Designing a minibinder against a Tepidibacillus dehydrogenase

The surface this binder covers is mostly helical. Small side chains and a hydrophobic patch lie alongside several glutamates, on a dehydrogenase from Tepidibacillus (possibly just one domain of it). The binder has 68 residues and makes contact mainly through its first helix. All structures and binding outcomes here are computed, with nothing measured.

Target sequence: MLSIGEITAREHIYQFLTSMLLKEPTPELIQGLVDTLPYLKEIFAEEVSFDEWDQIIQNYQNGVKTIEELQQDFYDLFFVPTSGRYSPAVESIVIYNKMWGEIEVELANRYEAAQFVPENLDIYTPFKQLGMSDLFGYQLGYMAHLCGMETYSSMDVRGKIQEEELGMLEQHLIPFIAKYRESFDLDAQGTIYRVLIELIQQFIEMDRELILNSGVISYA

Starting binder: SRIRRFKKELVLFALYLAFANGDDDLIELILEDEDDEDAEVFEEFADYLKSSGSKNLYEAFVEAAKRF

Predicted starting complex, target first:
């Protein structure tokens, strides 16, 4: 079984990753990244190089980059189809090359069963209006929600929640990010999102291993 | 191992967040839930408290640890 410390850390990491993907950066969001970065470096010291983030943050703090320039990267990558580097973080598009799909319904049903309401997240308003249940940031938010449920659940219920987490990792998050990165890293060069997506991949792969090491059996 | 280091670093991250939030009850809960075999977690967190200048909290942590 996962310890309270592990569950608490996982919840906060999923919340942080979600906030970075669902809304354009504000000065407050960048400060949150700055505050979290020393801990992320300790956790992922052997897996992720943070040099690109250090440089971008320094450029922002010195006034070489503006908040508006950081925000434009978000819009160009995730929202504006004509930007020349549009890379929508939507599972049905990336995996199935479709604008709609059964995946959206499946995820909506998972969210409803767990009482997760993605529209209650602090999100970029156009994402809320589109209502795409398979938005990758929503899936990360769902993982944070499941981790939160573990903190007040009995041991038997925690086991069932961890089975749901493992299912999400194996069926949705990991296959998505593996495919997504095939082209994303080039489009995202020079942005905070190149390191962010690498970090997410390393974290969710290690999280799967953590859950399996705790004795949870995969149904996939 | 990679997974053992990851587990340790996650627990330390939770402790650092609880400390930053002033959540002493959560710190105690996390530490009570850890096995005796996780002495590295206790040692690294104590070092963090000492180096951060939180002498009162460091002394309280060391005193509480003696009760286990």
């Amino acid at each position: 079984m996962l310890s309270i410390g592990e569950i608490t850390a996982r919840e906060h990491i999923y919340q942080f990753l979600t906030s970075m993907l669902l809304k354009e950066p504000t000065p407050e969001l960048i400060q949150g990244l700055v505050d979290t970065l020393p801990y992320l470096k300790e956790i992922f010291a052997e897996e992720v190089s943070f040099d690109e983030w250090d440089q971008i943050i320094q450029n922002y703090q010195n006034g070489v980059k503006t908040i508006e320039e950081l925000q434009q990267d978000f819009y160009d990558l995730f929202f504006v189809p004509t930007s020349g580097r549009y890379s929508p973080a939507v599972e049905s598009i990336v995996i199935y090359n479709k604008m709609w799909g059964e995946i959206e319904v499946e995820l909506a049903n998972r969210y409803e069963a767990a009482q997760f309401v993605p529209e209650n997240l602090d999100i970029y308003t156009p994402f809320k209006q589109l209502g795409m249940s398979d938005l990758f940031g929503y899936q990360l938010g769902y993982m944070a929600h499941l981790c939160g449920m573990e903190t007040y659940s009995s041991m038997d219920v925690r086991g069932k929640i961890q089975e749901e987490e493992l299912g999400m990792l194996e069926q949705h998050l990991i296959p998505f990010i593996a495919k997504y990165r095939e082209s994303f890293d080039l489009d995202a060069q020079g942005t905070i999102y190149r390191v962010l997506i690498e970090l997410i991949q390393q974290f969710i792969e290690m999280d799967r291993e953590l859950i399996l090491n705790s004795g949870v059996i995969s149904y996939a | 191992s990679r997974i053992r280091r990851f587990k340790k670093e996650l627990v330390l991250f939770a402790l650092y967040l609880a400390f930053a939030n002033g959540d002493d009850d959560l710190i105690e809960l996390i530490l009570e839930d850890e096995d005796d075999e996780d002495a590295e977690v206790f040692e690294e967190f104590a070092d963090y408290l000492k180096s951060s200048g939180s002498k009162n909290l460091y002394e309280a942590f060391v005193e509480a640890a003696k009760r286990f």

Each step is compared with the baseline, the best design so far. Substituted residues always belong to the binder, and the partners they touch belong to the target.

Step 1 is Lys7→Arg, where the lysine rests against target Leu210. Grafting it onto the baseline leaves the predicted grip about the same, so it is not kept. Arginine trades Leu210 for a salt bridge with Glu6, apparently an even exchange.

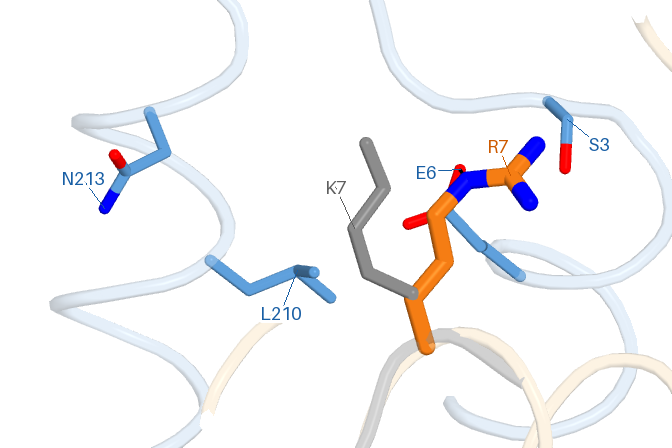
Lys7→Arg near target Glu6 and Leu210, with the old side chain gray, the new one orange and target residues blue. Dashes in these pictures mark polar contacts in a single prediction; the description keeps to bonds found in a majority of the models.

Step 2 combines Arg5→Asn, Leu10→Phe, Leu29→Gln and Asp33→Asn. Arg5 forms salt bridges with Glu46 and Glu47, Leu10 touches Ala9, and Leu29 and Asp33 meet Ile4. Following these substitutions, the modelled complex is far less stable, and they are dropped. No reliable pose emerges, so lost charge pairing and crowding at Ala9 are only guesses.

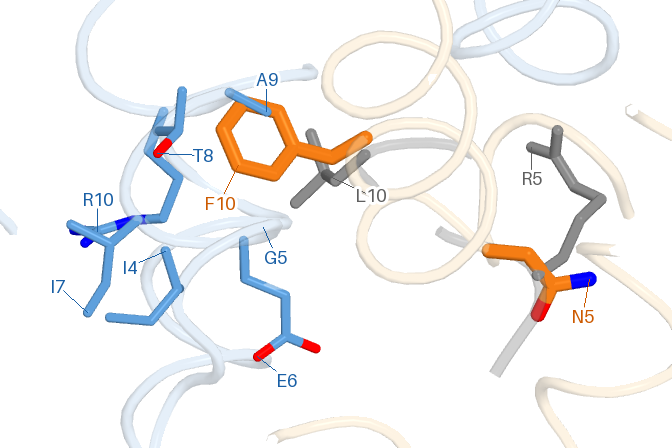
Leu10→Phe and Arg5→Asn, overlaid on the earlier pose near target Gly5, Glu6 and Ala9.

Step 3 makes Ile3→His, Phe13→Val, Tyr16→Val and Ile30→Glu. Ile3 touches Glu209 and Leu210, Tyr16 meets Tyr39, and Ile30 covers Gly5, while Phe13 nestles among Ala9, His12, Ile13, Tyr39 and Ile43. Predicted affinity falls far below the baseline, which stands. The binder's placement becomes uncertain, plausibly because so much nonpolar surface goes at once.

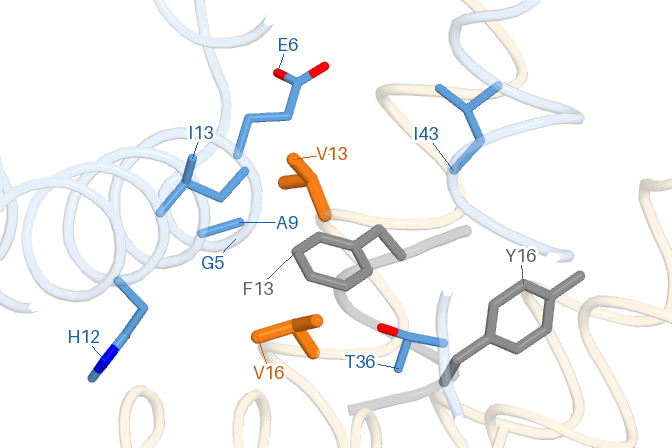
Phe13→Val and Tyr16→Val near target Ala9, His12, Ile13 and Ile43.

Step 4 brings Val11→Ala, Ala14→Leu, Tyr16→Glu and Leu29→Ala. Val11 and Ala14 face Gly5, with Ala14 also against Thr8; Tyr16 touches Tyr39 and Leu29 touches Ile4. With these in place, the target is predicted to be engaged far worse, and the set is discarded. There is no dependable pose to inspect, though leucine may be too large where the helices approach closely.

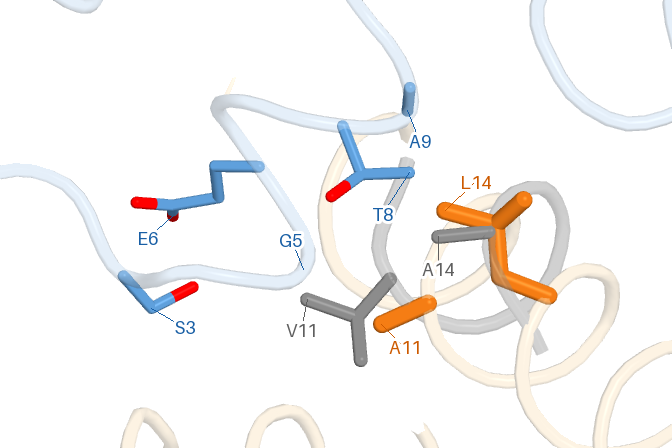
Ala14→Leu and Val11→Ala, overlaid on the earlier pose near target Gly5, Thr8 and Ala9.

Step 5 is Ile3→Met, at the residue lying against Glu209 and Leu210. Adding it should make binding tighter, and this becomes the baseline. Methionine keeps both partners and reaches Met206, probably because its longer, unbranched chain follows the surface better. Binder Arg2 also moves from Gln202 and Met206 toward Glu46 and the Ile43 backbone, which may contribute.

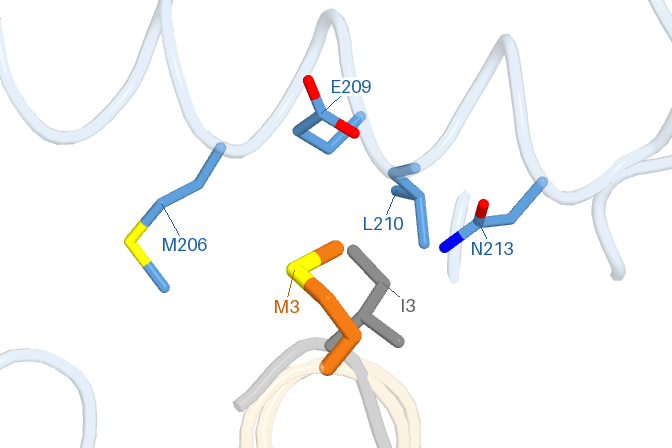
Ile3→Met beside target Met206, Glu209 and Leu210.

Step 6 combines Leu17→Val, Leu29→His, Leu57→Thr and Tyr58→Glu. Leu17 touches His12, Leu29 now only grazes Ile4, Leu57 brushes Tyr39, and Tyr58 lies on Pro38 and Tyr39. Grafting these on improves the predicted grip, and all four carry forward. Thr57 hydrogen-bonds to Tyr39, Val17 and Glu58 retain their predecessors' partners, and His29 has no lasting contact. A hydroxyl suits a tyrosine partner, but no single substitution can be credited.

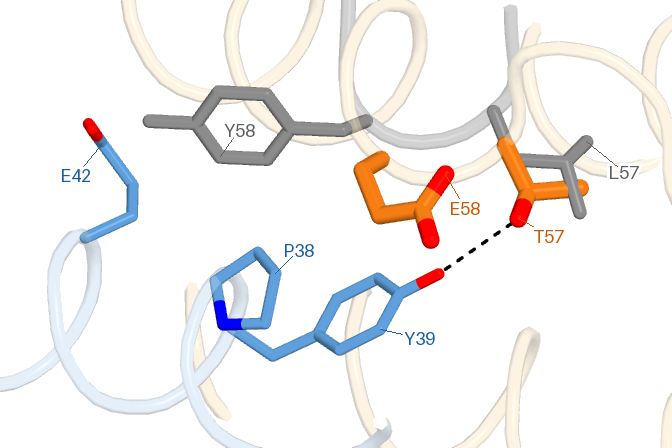
Tyr58→Glu and Leu57→Thr near target Pro38, Tyr39 and Glu42.

Step 7 makes Arg2→Asn, Glu9→Arg, Phe13→Met and Ala65→Lys. Arg2 pairs with Glu46 and Glu47, Glu9 sits by the like-charged Glu42, Phe13 spans Ala9, Ile13, Tyr39 and Ile43, and Ala65 touches Glu42. The resulting complex is computed to be less stable and is not kept. Arg9 gains backbone hydrogen bonds and Lys65 pairs with Glu42, but Asn2 loses the salt bridges, and Met13 gives up Ala9 and Tyr39 while picking up His12. The losses seem to outweigh the gains.

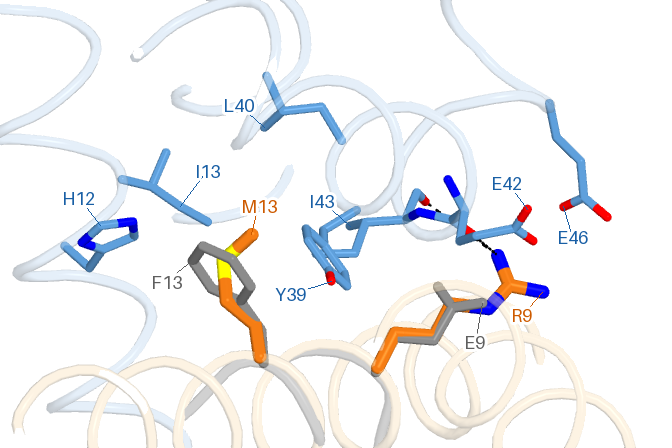
Phe13→Met and Glu9→Arg near target His12, Ile13, Glu42 and Ile43.

Step 8 is Glu9→Lys alone, replacing an acid that touches Ile43 close to Glu42. Predicted affinity stays at about baseline, so Glu9 remains. Lysine forms a salt bridge with Glu42, but binder Arg2 loses its links to Glu46 and the Ile43 backbone, which may cancel the benefit.

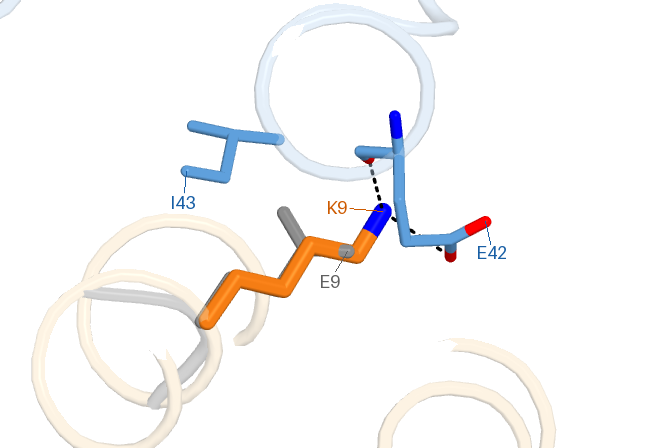
Glu9→Lys beside target Glu42 and Ile43.

Step 9 tries Met3→Phe, Phe13→Tyr, Ala14→Val and Phe61→Trp. Met3 covers Met206, Glu209 and Leu210, Phe13 reaches from Ala9 and Ile13 to Tyr39 and Ile43, Ala14 faces Gly5, Thr8 and Ala9, and Phe61 meets Tyr39, Glu42 and Ile43. With these in place, modelled engagement is much poorer, and none is retained. Phe3 loses Leu210, Tyr13 loses Ala9 and Ile13, and Trp61 loses Ile43, while Val14 keeps its partners. Every side chain grows, suggesting the extra bulk spoils the fit.

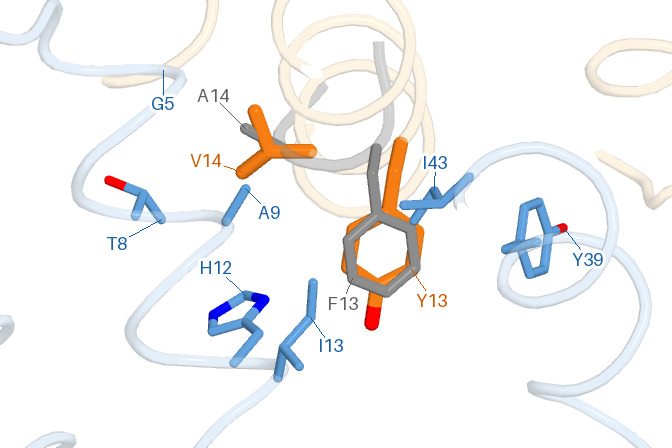
Phe13→Tyr and Ala14→Val near target Gly5, Ala9, Ile13 and Tyr39.

Step 10 brings Lys7→Glu, Glu9→Gln, Phe13→Lys and Tyr16→His. Lys7 now touches Glu6 and Leu210, Glu9 and Phe13 share Ile43, and Phe13 and Tyr16 share Tyr39. Adding these should make binding much weaker, so the baseline holds. The pose shifts, with Glu7 near the like-charged Glu6, Lys13 leaving Ile13 and Ile43, and His16 leaving Tyr39. Repulsion and a charge in a hydrophobic site are both plausible causes.

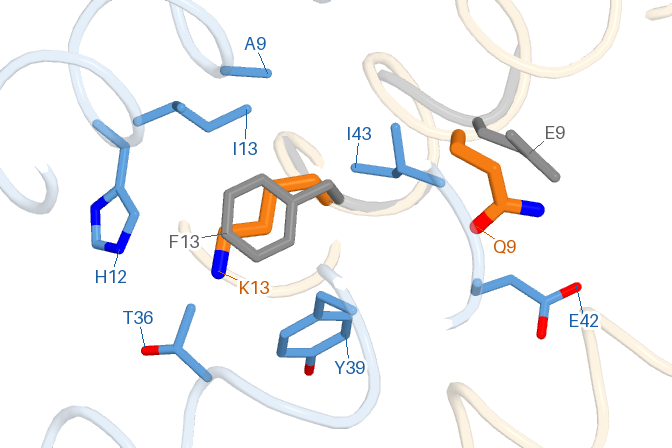
Phe13→Lys and Glu9→Gln near target Ala9, His12, Tyr39 and Ile43.

Step 11 makes Phe13→Thr, Ala14→Thr, Tyr16→Ser and Thr57→Phe. Ala14 faces Gly5, Thr8 and Ala9, while the other three surround Tyr39, with Thr57 hydrogen-bonded to it. Grafting them on greatly loosens the predicted grip, and they are dropped. Thr14 and Ser16 make new hydrogen bonds, but Thr13 retains only Tyr39, which Phe57 merely skims. The polar gains apparently cannot replace the lost packing.

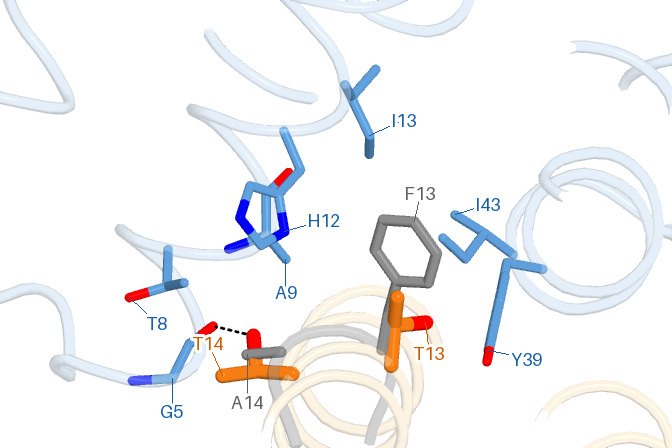
Phe13→Thr and Ala14→Thr near target Gly5, Thr8, Ala9 and Tyr39.

Step 12 revisits Lys7→Arg, with the lysine now against both Glu6 and Leu210. The modelled complex is about equally stable, so lysine stays. Arginine keeps both partners and adds a salt bridge with Glu6, which may be worth little if water competes for the charges.

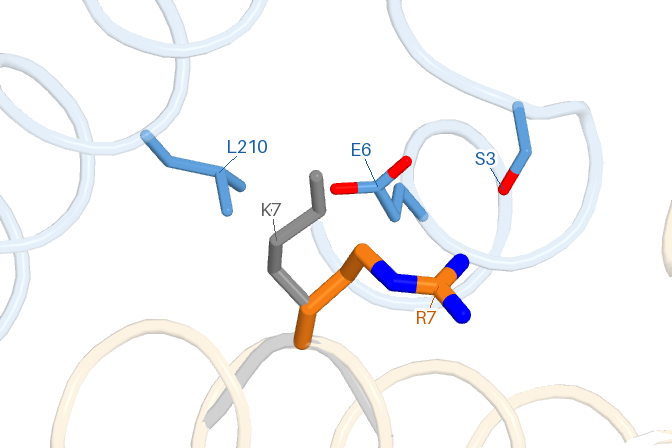
Lys7→Arg near target Ser3, Glu6 and Leu210.

Step 13 combines Glu9→Asp, Leu10→Lys, Leu26→Ser and Glu58→Ser. Glu9 touches Ile43, Leu10 rests on Ala9, Leu26 grazes Ile4 and Thr8, and Glu58 lies on Pro38 and Tyr39. Predicted affinity drops far below baseline, and the set is discarded. No trustworthy pose results, though burying a lysine against Ala9 could be costly.

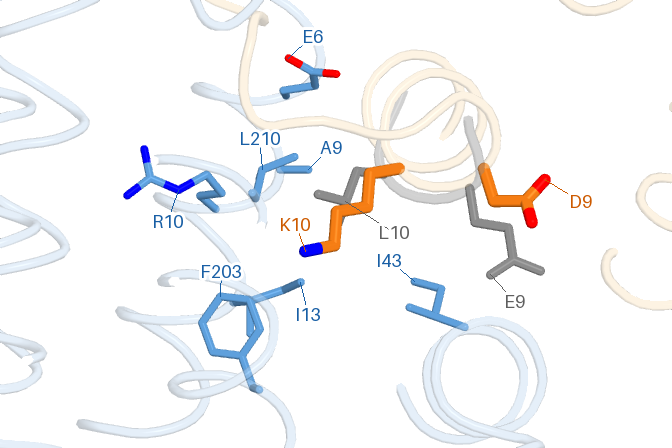
Leu10→Lys and Glu9→Asp, overlaid on the earlier pose near target Ala9, Arg10, Ile13 and Ile43.

Step 14 tries Tyr16→Leu, Glu28→Asp, His29→Met and Ala65→Val. Tyr16 touches Tyr39 and Ala65 touches Glu42, while the other two have no consistent partner. With these in place, the target is predicted to be engaged about as well, and the baseline is unchanged. Leu16 still meets Tyr39, suggesting a ring is not essential there. The rest make faint contact or none.

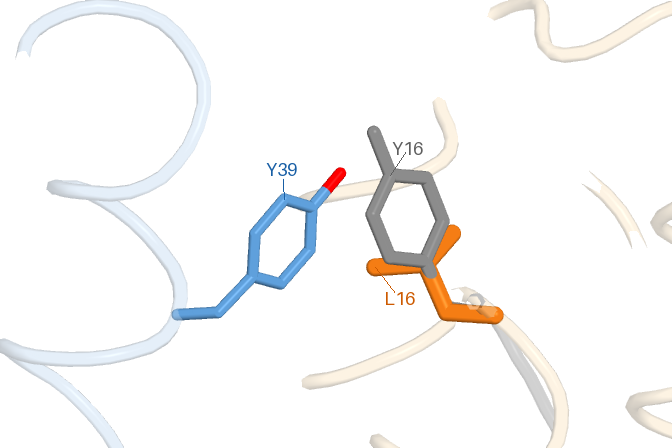
Tyr16→Leu beside target Tyr39.

Step 15 is Phe6→Tyr, in the hydrophobic patch of Ile43, Phe44, Phe203 and Met206. Adding it should make binding little different, so it is not kept. Tyrosine loses Phe203 but holds the others, and binder His29 picks up Thr151. The ring seems to do the work here.

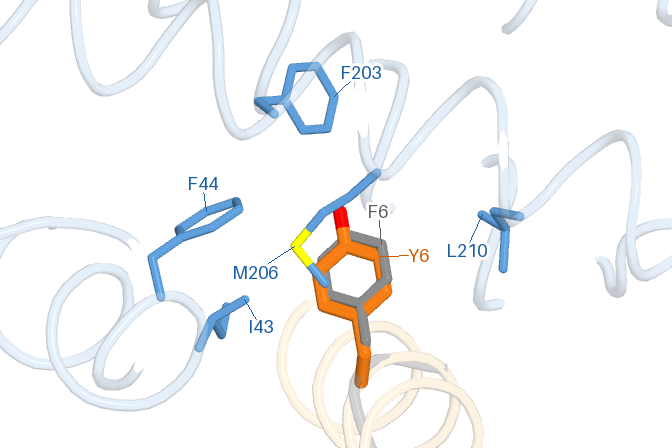
Phe6→Tyr among target Ile43, Phe44, Phe203 and Met206.

Step 16 is Ser54→Lys, at a loop position with no regular target contact. Grafting it on leaves the predicted grip essentially unchanged, and serine stays. The lysine finds no partner either, which likely explains the result.

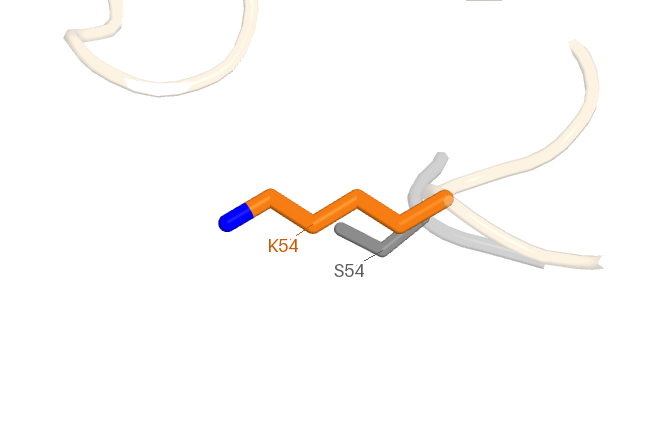
Ser54→Lys, with no target residue close enough to draw.

Step 17 isolates Ala65→Val, where alanine touches Glu42. Following it, the computed complex is about as stable, so the baseline stands. Valine only brushes Glu42, and although binder His29 gains Thr151 and Tyr152, these peripheral contacts appear to matter little.

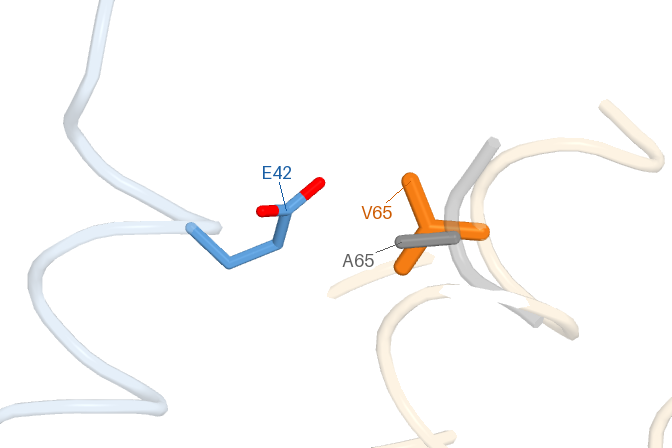
Ala65→Val beside target Glu42.

Step 18 is Ile30→Ala, where isoleucine covers Gly5. Predicted affinity is lower than the baseline's, and isoleucine stays. Alanine scarcely reaches Gly5, and binder Asp33 stops resting on Ser3. Because glycine has no side chain, the binder probably has to supply the bulk at this spot.

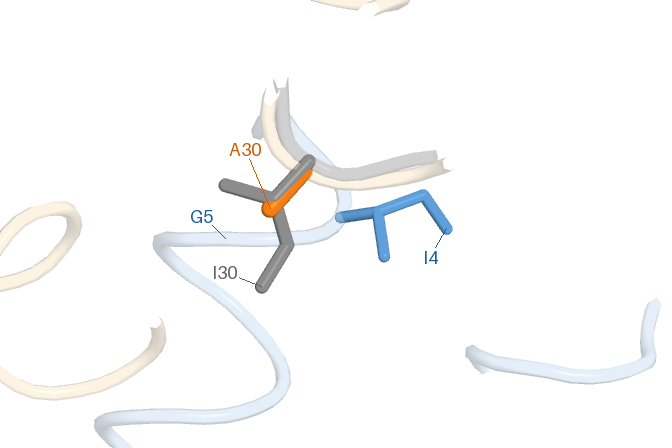
Ile30→Ala near target Ile4 and Gly5.

The best design overall comes from step 6 and carries Ile3→Met, Leu17→Val, Leu29→His, Leu57→Thr and Tyr58→Glu. It is predicted to bind far better than the start, with a confidently modelled interface.

Final binder: SRMRRFKKELVLFALYVAFANGDDDLIEHILEDEDDEDAEVFEEFADYLKSSGSKNTEEAFVEAAKRF

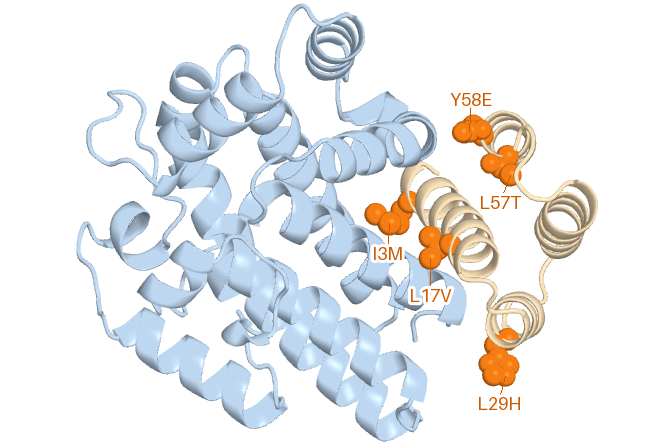
The whole final complex, with the target pale blue, the binder pale orange and side chains that differ from the start as orange spheres.

For this target, the predictions favor a hydrophobic first helix: methionine at binder position 3 against Met206 and Leu210, an aromatic ring at 6, leucine at 10, phenylalanine at 13 and a small alanine at 14. The evidence for positions 10, 13 and 14 comes only from combined substitutions, though every variant that changes them fares worse. Target Gly5 is best covered by a sizeable nonpolar residue such as binder Ile30. Around target Tyr39, the favored binder has tyrosine or leucine at 16, Thr57 for a hydrogen bond, and Phe61 alongside.

The predictions also favor keeping binder Arg2 and Arg5 facing the target's glutamates, while extra salt bridges from positions 7 or 9 bring no clear gain. They argue against placing charges at 10 or 13, adding bulk at 14, or trimming the side chains at 13 and 30.